# Editing a minibinder against a SiaC family protein

The binder covers a surface made mostly of loops, where tyrosines lie among charged side chains and asparagines. This surface belongs to the target, a SiaC family regulatory phosphoprotein domain-containing protein.

Target sequence: MEKIYIEPTRYTPEIYLDPDKGIISLKGKSYPENTFEFYEPIMKWIKEYSKNPKDTTTVNMEIVYFNSSTSKLFFNLLDILDEMRDKSKVIVNWIYDKENENAKEAGEDFVEDFPEMDIRLVEKDSLND

Starting binder, 63 residues: HETRAELRARYSALLEEFGRLAEQQGDKVAMNIVRELQSKLDNGKMNKSDAAQAEDFIEDLKQ

Modelled complex:
């Protein structure tokens, strides 16, 4: 499998997928014009990786702002990761700013819906002004 | 110590500026975000994180 790197845009996140290190990383904003088209190669990659994953898979999600279609997509992504747990130790880091109520709430919903997954709500304190 | 009325007025002004910039640039994605945030404001659900998002996009659009 090949590494994937997608540069961030104003409305789409930076994507880094490393099959050799077992790393799945999404960072930035997610308001794609067409959510399916943007995420299709990423979801396809994750499905293929899940067939023969590394012993540990680390997922880093630091999405500052995102639309509802992205939120639904993230539940589908987490479904794949949850199923992959029979082959890999999966650690999901949901990284959000302390003041970002919307991101915090989304992370709490992920934990509630995937109670057997190791989802870590990683709160950052970047508002010490 | 901002009152609820002052906060709503500030959020409304923020979305007016965001909408103006989005329209000026023909930025379809930004116009959709403005519409979503306006719906939240109209329903009394716009929060501090929504406002920060709008401010961030306004700054980006001015560049």
């Amino acid at each position: 499998m090949e590494k994937i790197y997608i540069e961030p845009t104003r409305y789409t996140p930076e994507i880094y997928l490393d099959p050799d290190k077992g790393i799945i990383s999404l960072k930035g904003k997610s308001y794609p014009e067409n959510t399916f088209e943007f995420y299709e190669p990423i979801m396809k990659w994750i499905k293929e990786y899940s067939k023969n994953p590394k012993d540990t898979t680390t997922v880093n999600m630091e999405i500052v702002y995102f639309n509802s279609s992205t939120s639904k997509l993230f539940f589908n992504l987490l479904d794949i990761l949850d199923e992959m747990r029979d082959k890999s130790k999966v650690i999901v880091n949901w990284i959000y700013d302390k003041e970002n109520e919307n991101a915090k709430e989304a992370g709490e919903d992920f934990v509630e819906d995937f109670p057997e997954m190791d989802i870590r709500l990683v709160e950052k304190d970047s508002l010490n002004d | 110590h901002e009152t609820r009325a002052e906060l709503r007025a500030r959020y409304s002004a923020l979305l007016e500026e965001f909408g103006r910039l989005a329209e000026q640039q023909g930025d379809k994605v930004a116009m959709n975000i403005v519409r979503e945030l306006q719906s939240k404001l109209d329903n009394g659900k716009m929060n501090k994180s929504d406002a920060a998002q709008a401010e961030d996009f306004i700054e980006d659009l001015k560049q």

All structures and outcomes here are computed predictions about the interface, not measurements. Each variant is made from, and compared with, the best design so far, called the reference.

## K48N + L61D

Q: In binder helix 3, K48 forms a salt bridge with target E99, and L61 grazes target R10 and Y11. Will K48N + L61D let the binder engage more strongly?

A: No, less strongly, the prediction says. The bridge disappears, and both new residues make only faint contact. Binder D60 also loses contact with target R10, as does binder F57 with target K29. Either edit could be responsible.

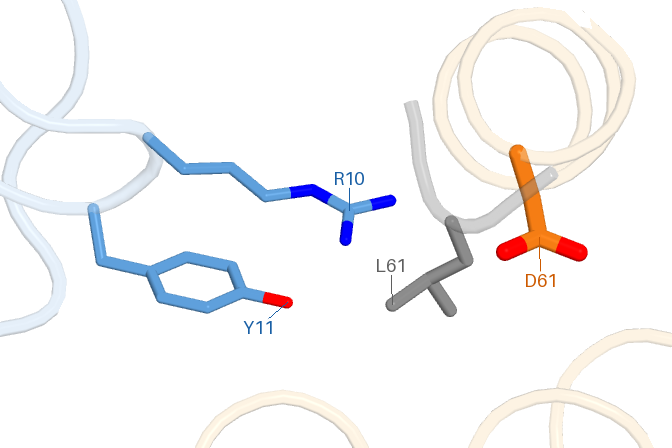
L61D beside target R10 and Y11, with the old side chain gray, the new one orange and target residues blue. In every panel, a dashed line is a polar contact in that particular model; some don't hold up in repeat predictions, and the text doesn't count them.

## D50T + F57I

Q: In binder helix 3, D50 hydrogen-bonds to target N102, and F57 rests against target Y11, K29 and Y31. Is D50T + F57I a stronger or weaker binder than the reference?

A: Much weaker, as predicted. The binder cannot be placed reliably. Losing the aspartate's hydrogen bond may matter, but neither edit is tested alone.

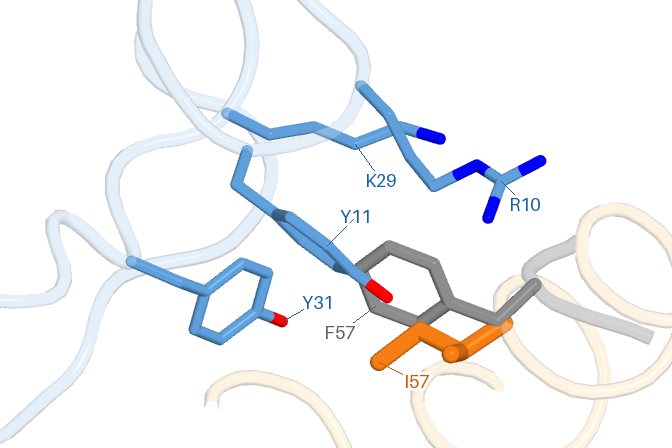
F57I with target R10, Y11, K29 and Y31.

## A30T

Q: A30, in binder helix 2, lightly brushes target Y11. How does A30T alter recognition of the target?

A: Predicted recognition worsens, and the binding position becomes uncertain. Threonine may be too bulky here, or may suit the helix less well.

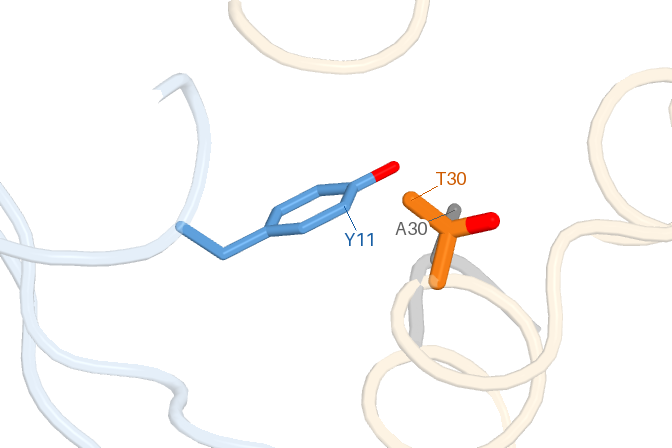
A30T beside target Y11.

## N47D + F57Y

Q: Binder loop residue N47 hydrogen-bonds to target N102, while binder F57 meets target Y11, K29 and Y31. Will N47D + F57Y strengthen engagement?

A: No, modelled engagement is far weaker. With no dependable arrangement to inspect, neither the added charge nor the added hydroxyl can be singled out.

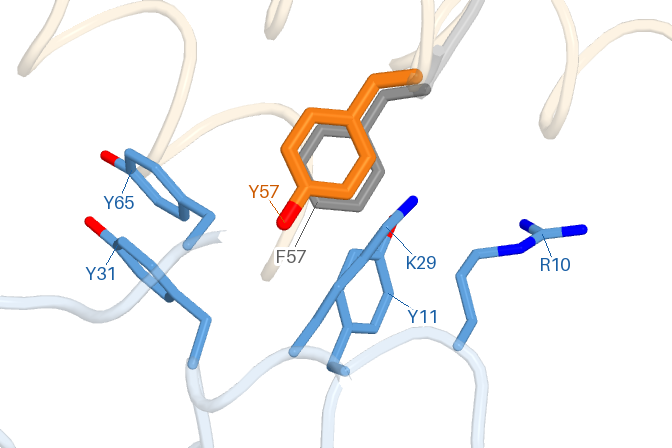
F57Y with target R10, Y11, K29, Y31 and Y65.

## L61E

Q: Binder L61 only skims target R10 and Y11. Does L61E make a stronger or weaker binder?

A: Weaker, by prediction. E61 gains a salt bridge with target R10, but binder D60 loses its backbone hydrogen bond and packing there, and binder F57 leaves target K29. The same losses accompany L61D, suggesting that an acid here disturbs its neighbours.

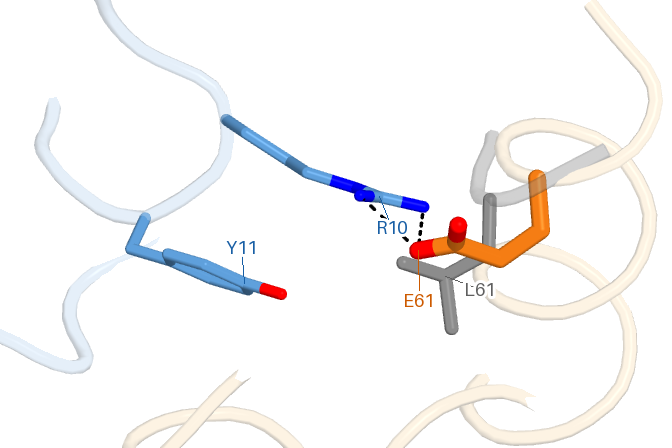
L61E beside target R10 and Y11.

## D27L + S49N

Q: Binder loop residue D27 forms a salt bridge with target R10 and both hydrogen-bonds to and leans against target Y11. S49, in binder helix 3, hydrogen-bonds to target N100. How does D27L + S49N alter recognition?

A: Computed recognition worsens sharply, leaving no trustworthy placement. Leucine cannot reproduce the aspartate's polar contacts, though S49N may also contribute.

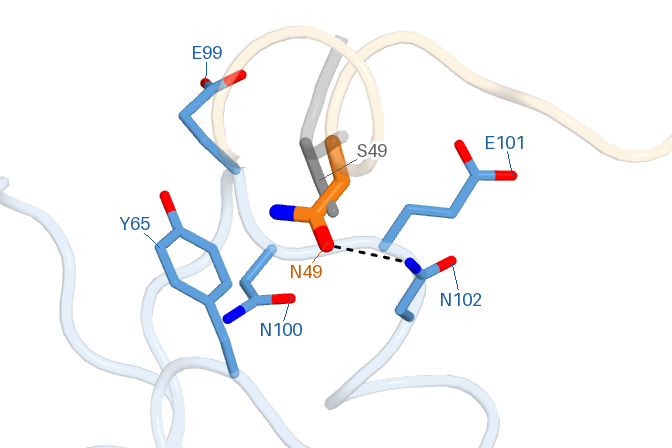
S49N with target Y65, E99, N100, E101 and N102.

## Q53E

Q: Q53, in binder helix 3, hydrogen-bonds to target Y31 and lies against target Y31 and Y65. Will Q53E let the binder engage more strongly?

A: Yes, more strongly in the prediction, and this becomes the reference. E53 keeps the hydrogen bond and the Y65 contact, and binder S49 gains a bond to the backbone of target N102. Binder positions 29 and 53 lose their packing against target Y31, but a carboxylate may accept that tyrosine's hydrogen bond better than an amide does.

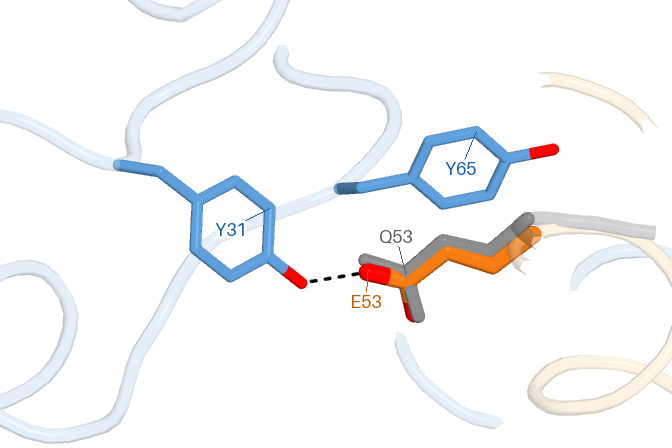
Q53E with target Y31 and Y65.

## T3S

Q: T3, in the binder's opening loop, has no lasting target contact. Is T3S a stronger or weaker binder?

A: Neither: it is predicted to be about on par, so T3 stays. S3 also makes no steady contact, although binder S49 switches its hydrogen bond from target N102 to N100.

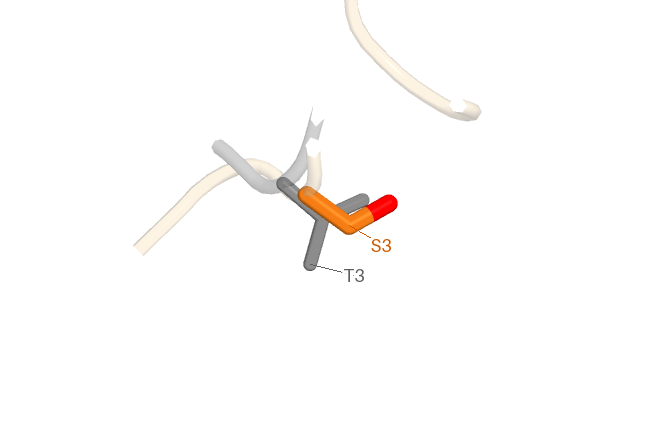
T3S, with no target residue close enough to draw.

## I33F + N47Y

Q: I33, in binder helix 2, nestles against target Y11 and Y31, and binder N47 bonds to target N102. How does I33F + N47Y alter recognition?

A: Predicted recognition worsens greatly. F33 touches target Y31 and N67 but loses Y11. Y47 lies against target E101, N102 and E105, with its hydrogen bond going to E105. New contacts, including those of binder E36 with target N67 and S68, apparently fail to replace the originals.

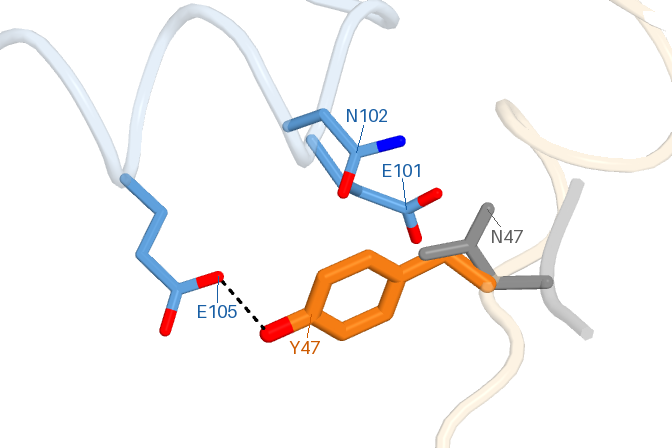
N47Y with target E101, N102 and E105.

## D27A

Q: Binder D27 pairs with target R10 and hydrogen-bonds to target Y11. Will D27A strengthen engagement?

A: No, computed engagement weakens. Alanine merely grazes target Y11, and binder S49 loses its bond to target N102. This single edit suggests that the carboxylate's polar contacts matter.

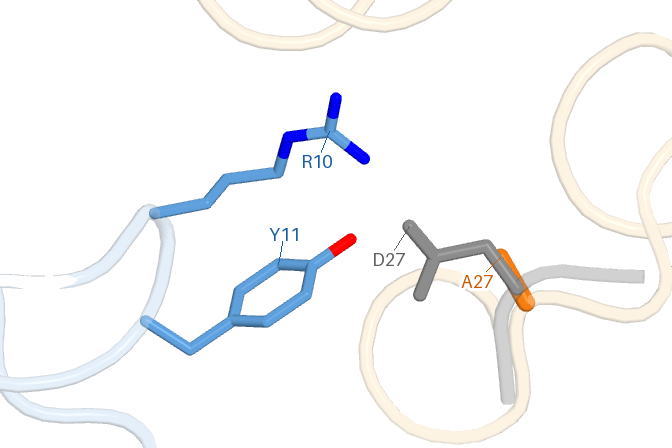
D27A beside target R10 and Y11.

## E53V

Q: Binder E53 hydrogen-bonds to target Y31 and rests against target Y65. Is E53V a stronger or weaker binder?

A: Weaker, as modelled. Valine keeps the Y65 contact but cannot make the hydrogen bond. That loss probably outweighs a new salt bridge between binder K28 and target E33.

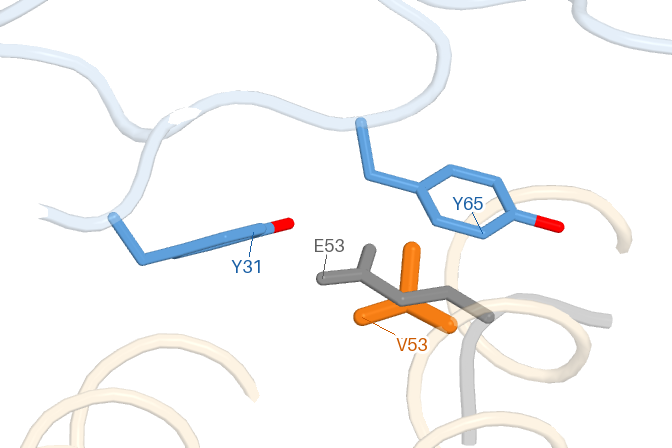
E53V with target Y31 and Y65.

## D27N + D60M

Q: Binder D27 contacts target R10 and Y11, while D60, in binder helix 3, meets target R10 through packing and a backbone hydrogen bond. How does D27N + D60M alter recognition?

A: Predicted recognition is far worse, with no reliable binding position. Removing two negative charges near the target's arginine is a plausible cause.

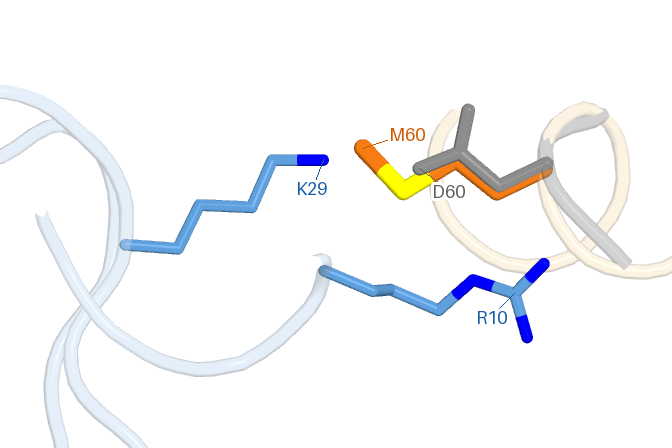
D60M laid onto the earlier design's pose, with target R10 and K29.

## V29F + N47K

Q: V29, in binder helix 2, sits against target Y11 and E33, and binder N47 bonds to target N102. Will V29F + N47K let the binder engage more strongly?

A: No, it is expected to engage less strongly. F29 keeps both partners, while K47 keeps the N102 bond, touches target E101 and forms a salt bridge with target E105. Binder S49 trades target N102 for E101, and binder K28 pairs with target E33. These contacts do not explain the decline.

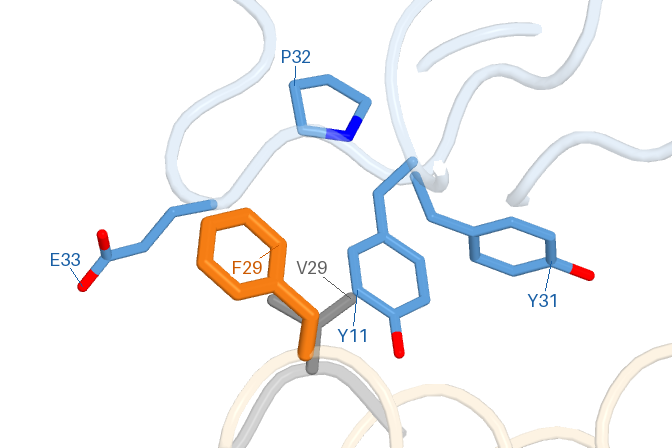
V29F with target Y11, Y31, P32 and E33.

## E36R

Q: E36, in binder helix 2, just reaches target Y31 and N67. Does E36R make a stronger or weaker binder?

A: Weaker, by computation. R36 hydrogen-bonds to target Y31, but binder S49 loses its bond to target N102. The charge reversal may cost more than the new bond supplies.

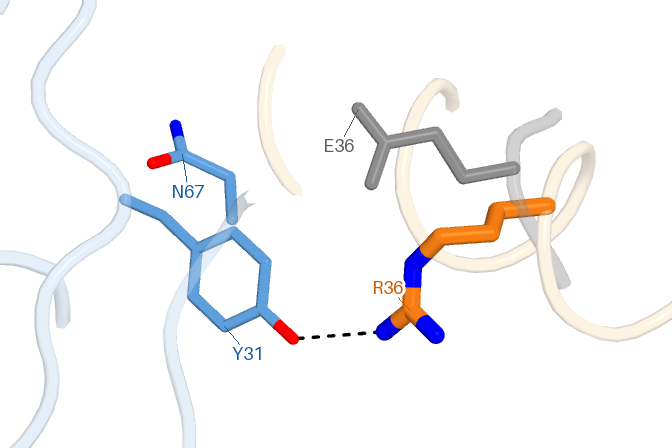
E36R with target Y31 and N67.

## G19A + F57V

Q: G19, in binder helix 1, has no steady target partner, while binder F57 lies against target Y11, K29 and Y31. How does G19A + F57V alter recognition?

A: Predicted recognition improves, and both edits join the reference. A19 still has no steady partner and V57 only brushes the two tyrosines, while binder V29 regains target Y31. Alanine may stabilise its helix, or valine may let the binder settle differently; the effects are not separated.

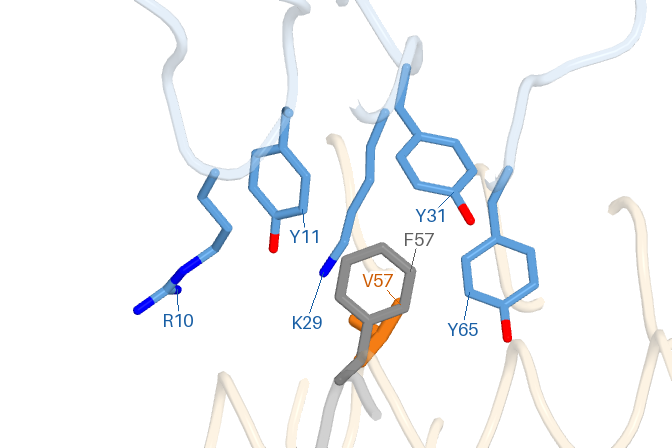
F57V with target R10, Y11, K29, Y31 and Y65.

## R8K

Q: R8, in binder helix 1, makes no persistent target contact. Will R8K strengthen engagement?

A: No, modelled engagement is about as strong, so R8 stays. Lysine preserves the charge and likewise finds no steady partner.

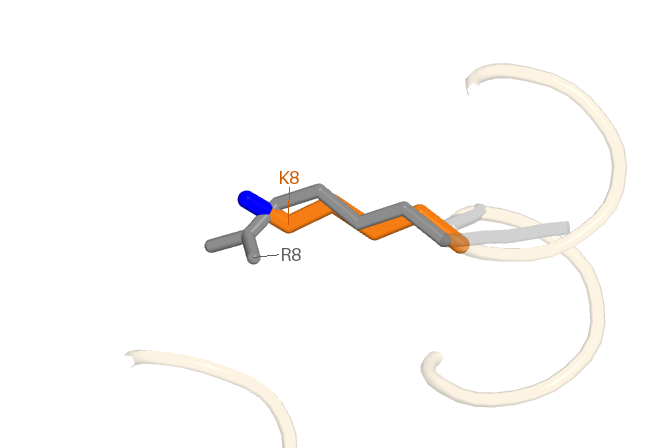
R8K, with no target residue near enough to show.

## S12I

Q: S12, in binder helix 1, lacks a lasting target contact. Is S12I a stronger or weaker binder?

A: Neither: predicted binding is about level, and the reference stands. I12 gains no steady contact, and a salt bridge between binder K28 and target E33 brings no evident benefit.

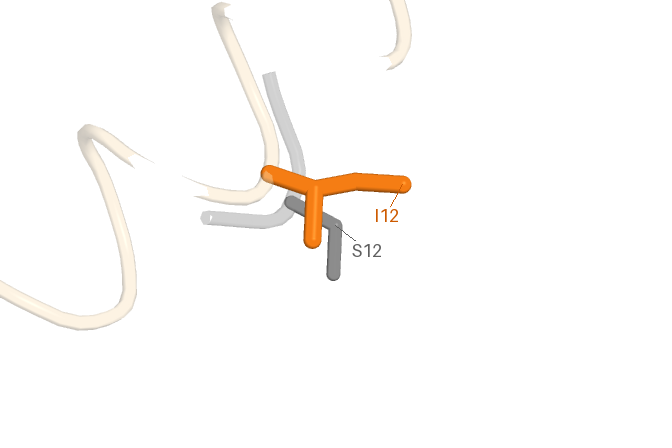
S12I, with no target residue within drawing range.

## F18L

Q: F18, also in binder helix 1, has no steady contact with the target. How does F18L alter recognition?

A: Computed recognition improves, and the edit is kept. L18 has no steady contact either, so direct contacts offer no explanation. Altered packing within the binder is one possibility.

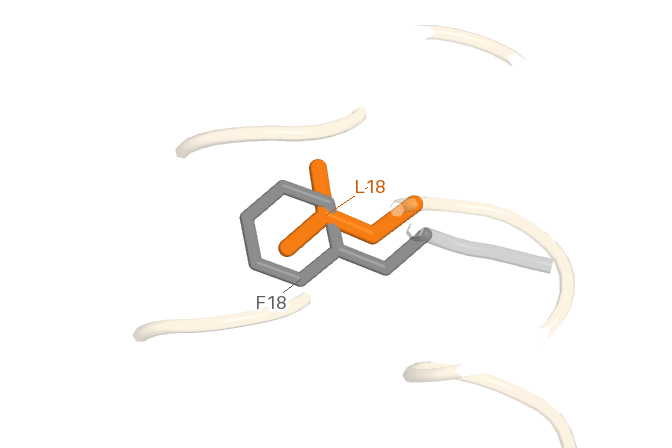
F18L, with no target residue close enough to appear.

## F18L + G19A + Q53E + F57V

The best design carries these four edits. It is predicted to bind far better than the start, with a confidently modelled interface.

Final sequence: HETRAELRARYSALLEELARLAEQQGDKVAMNIVRELQSKLDNGKMNKSDAAEAEDVIEDLKQ

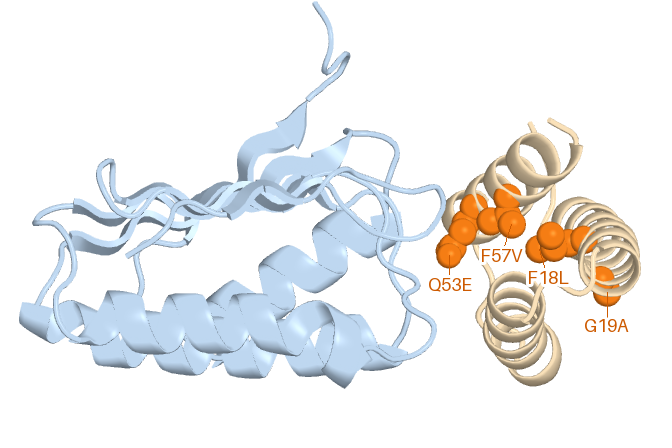
The final complex, with the target pale blue, the binder pale orange and side chains that differ from the start as orange spheres.

## What this target wants from a binder

The predictions favor aliphatic side chains against the target's tyrosines, surrounded by well-placed acids. Binder V29 and I33 cover target Y11 and Y31, while binder D27 and E53 hydrogen-bond to those two tyrosines respectively. Binder E53 and D56 rest against target Y65. Binder D56 and D60 form salt bridges with target K29, and D60 also holds target R10.

Small polar side chains are favored at binder N47, S49 and D50, which together hydrogen-bond to target E99, E101 and N102. Binder E36 adds bonds to target S68. Leucine is preferred at binder position 18, as is the pairing of A19 with V57, although these make little or no direct contact.

The predictions disfavor removing the acid at binder position 27 or 53, adding one at 61, and placing threonine at 30 or arginine at 36. Phenylalanine at 29 or 33 and replacements at 47, 49, 50 or 60 also fare poorly, though each is tested only alongside another edit. An extra salt bridge or hydrogen bond does not ensure better predicted binding, especially when existing contacts are lost.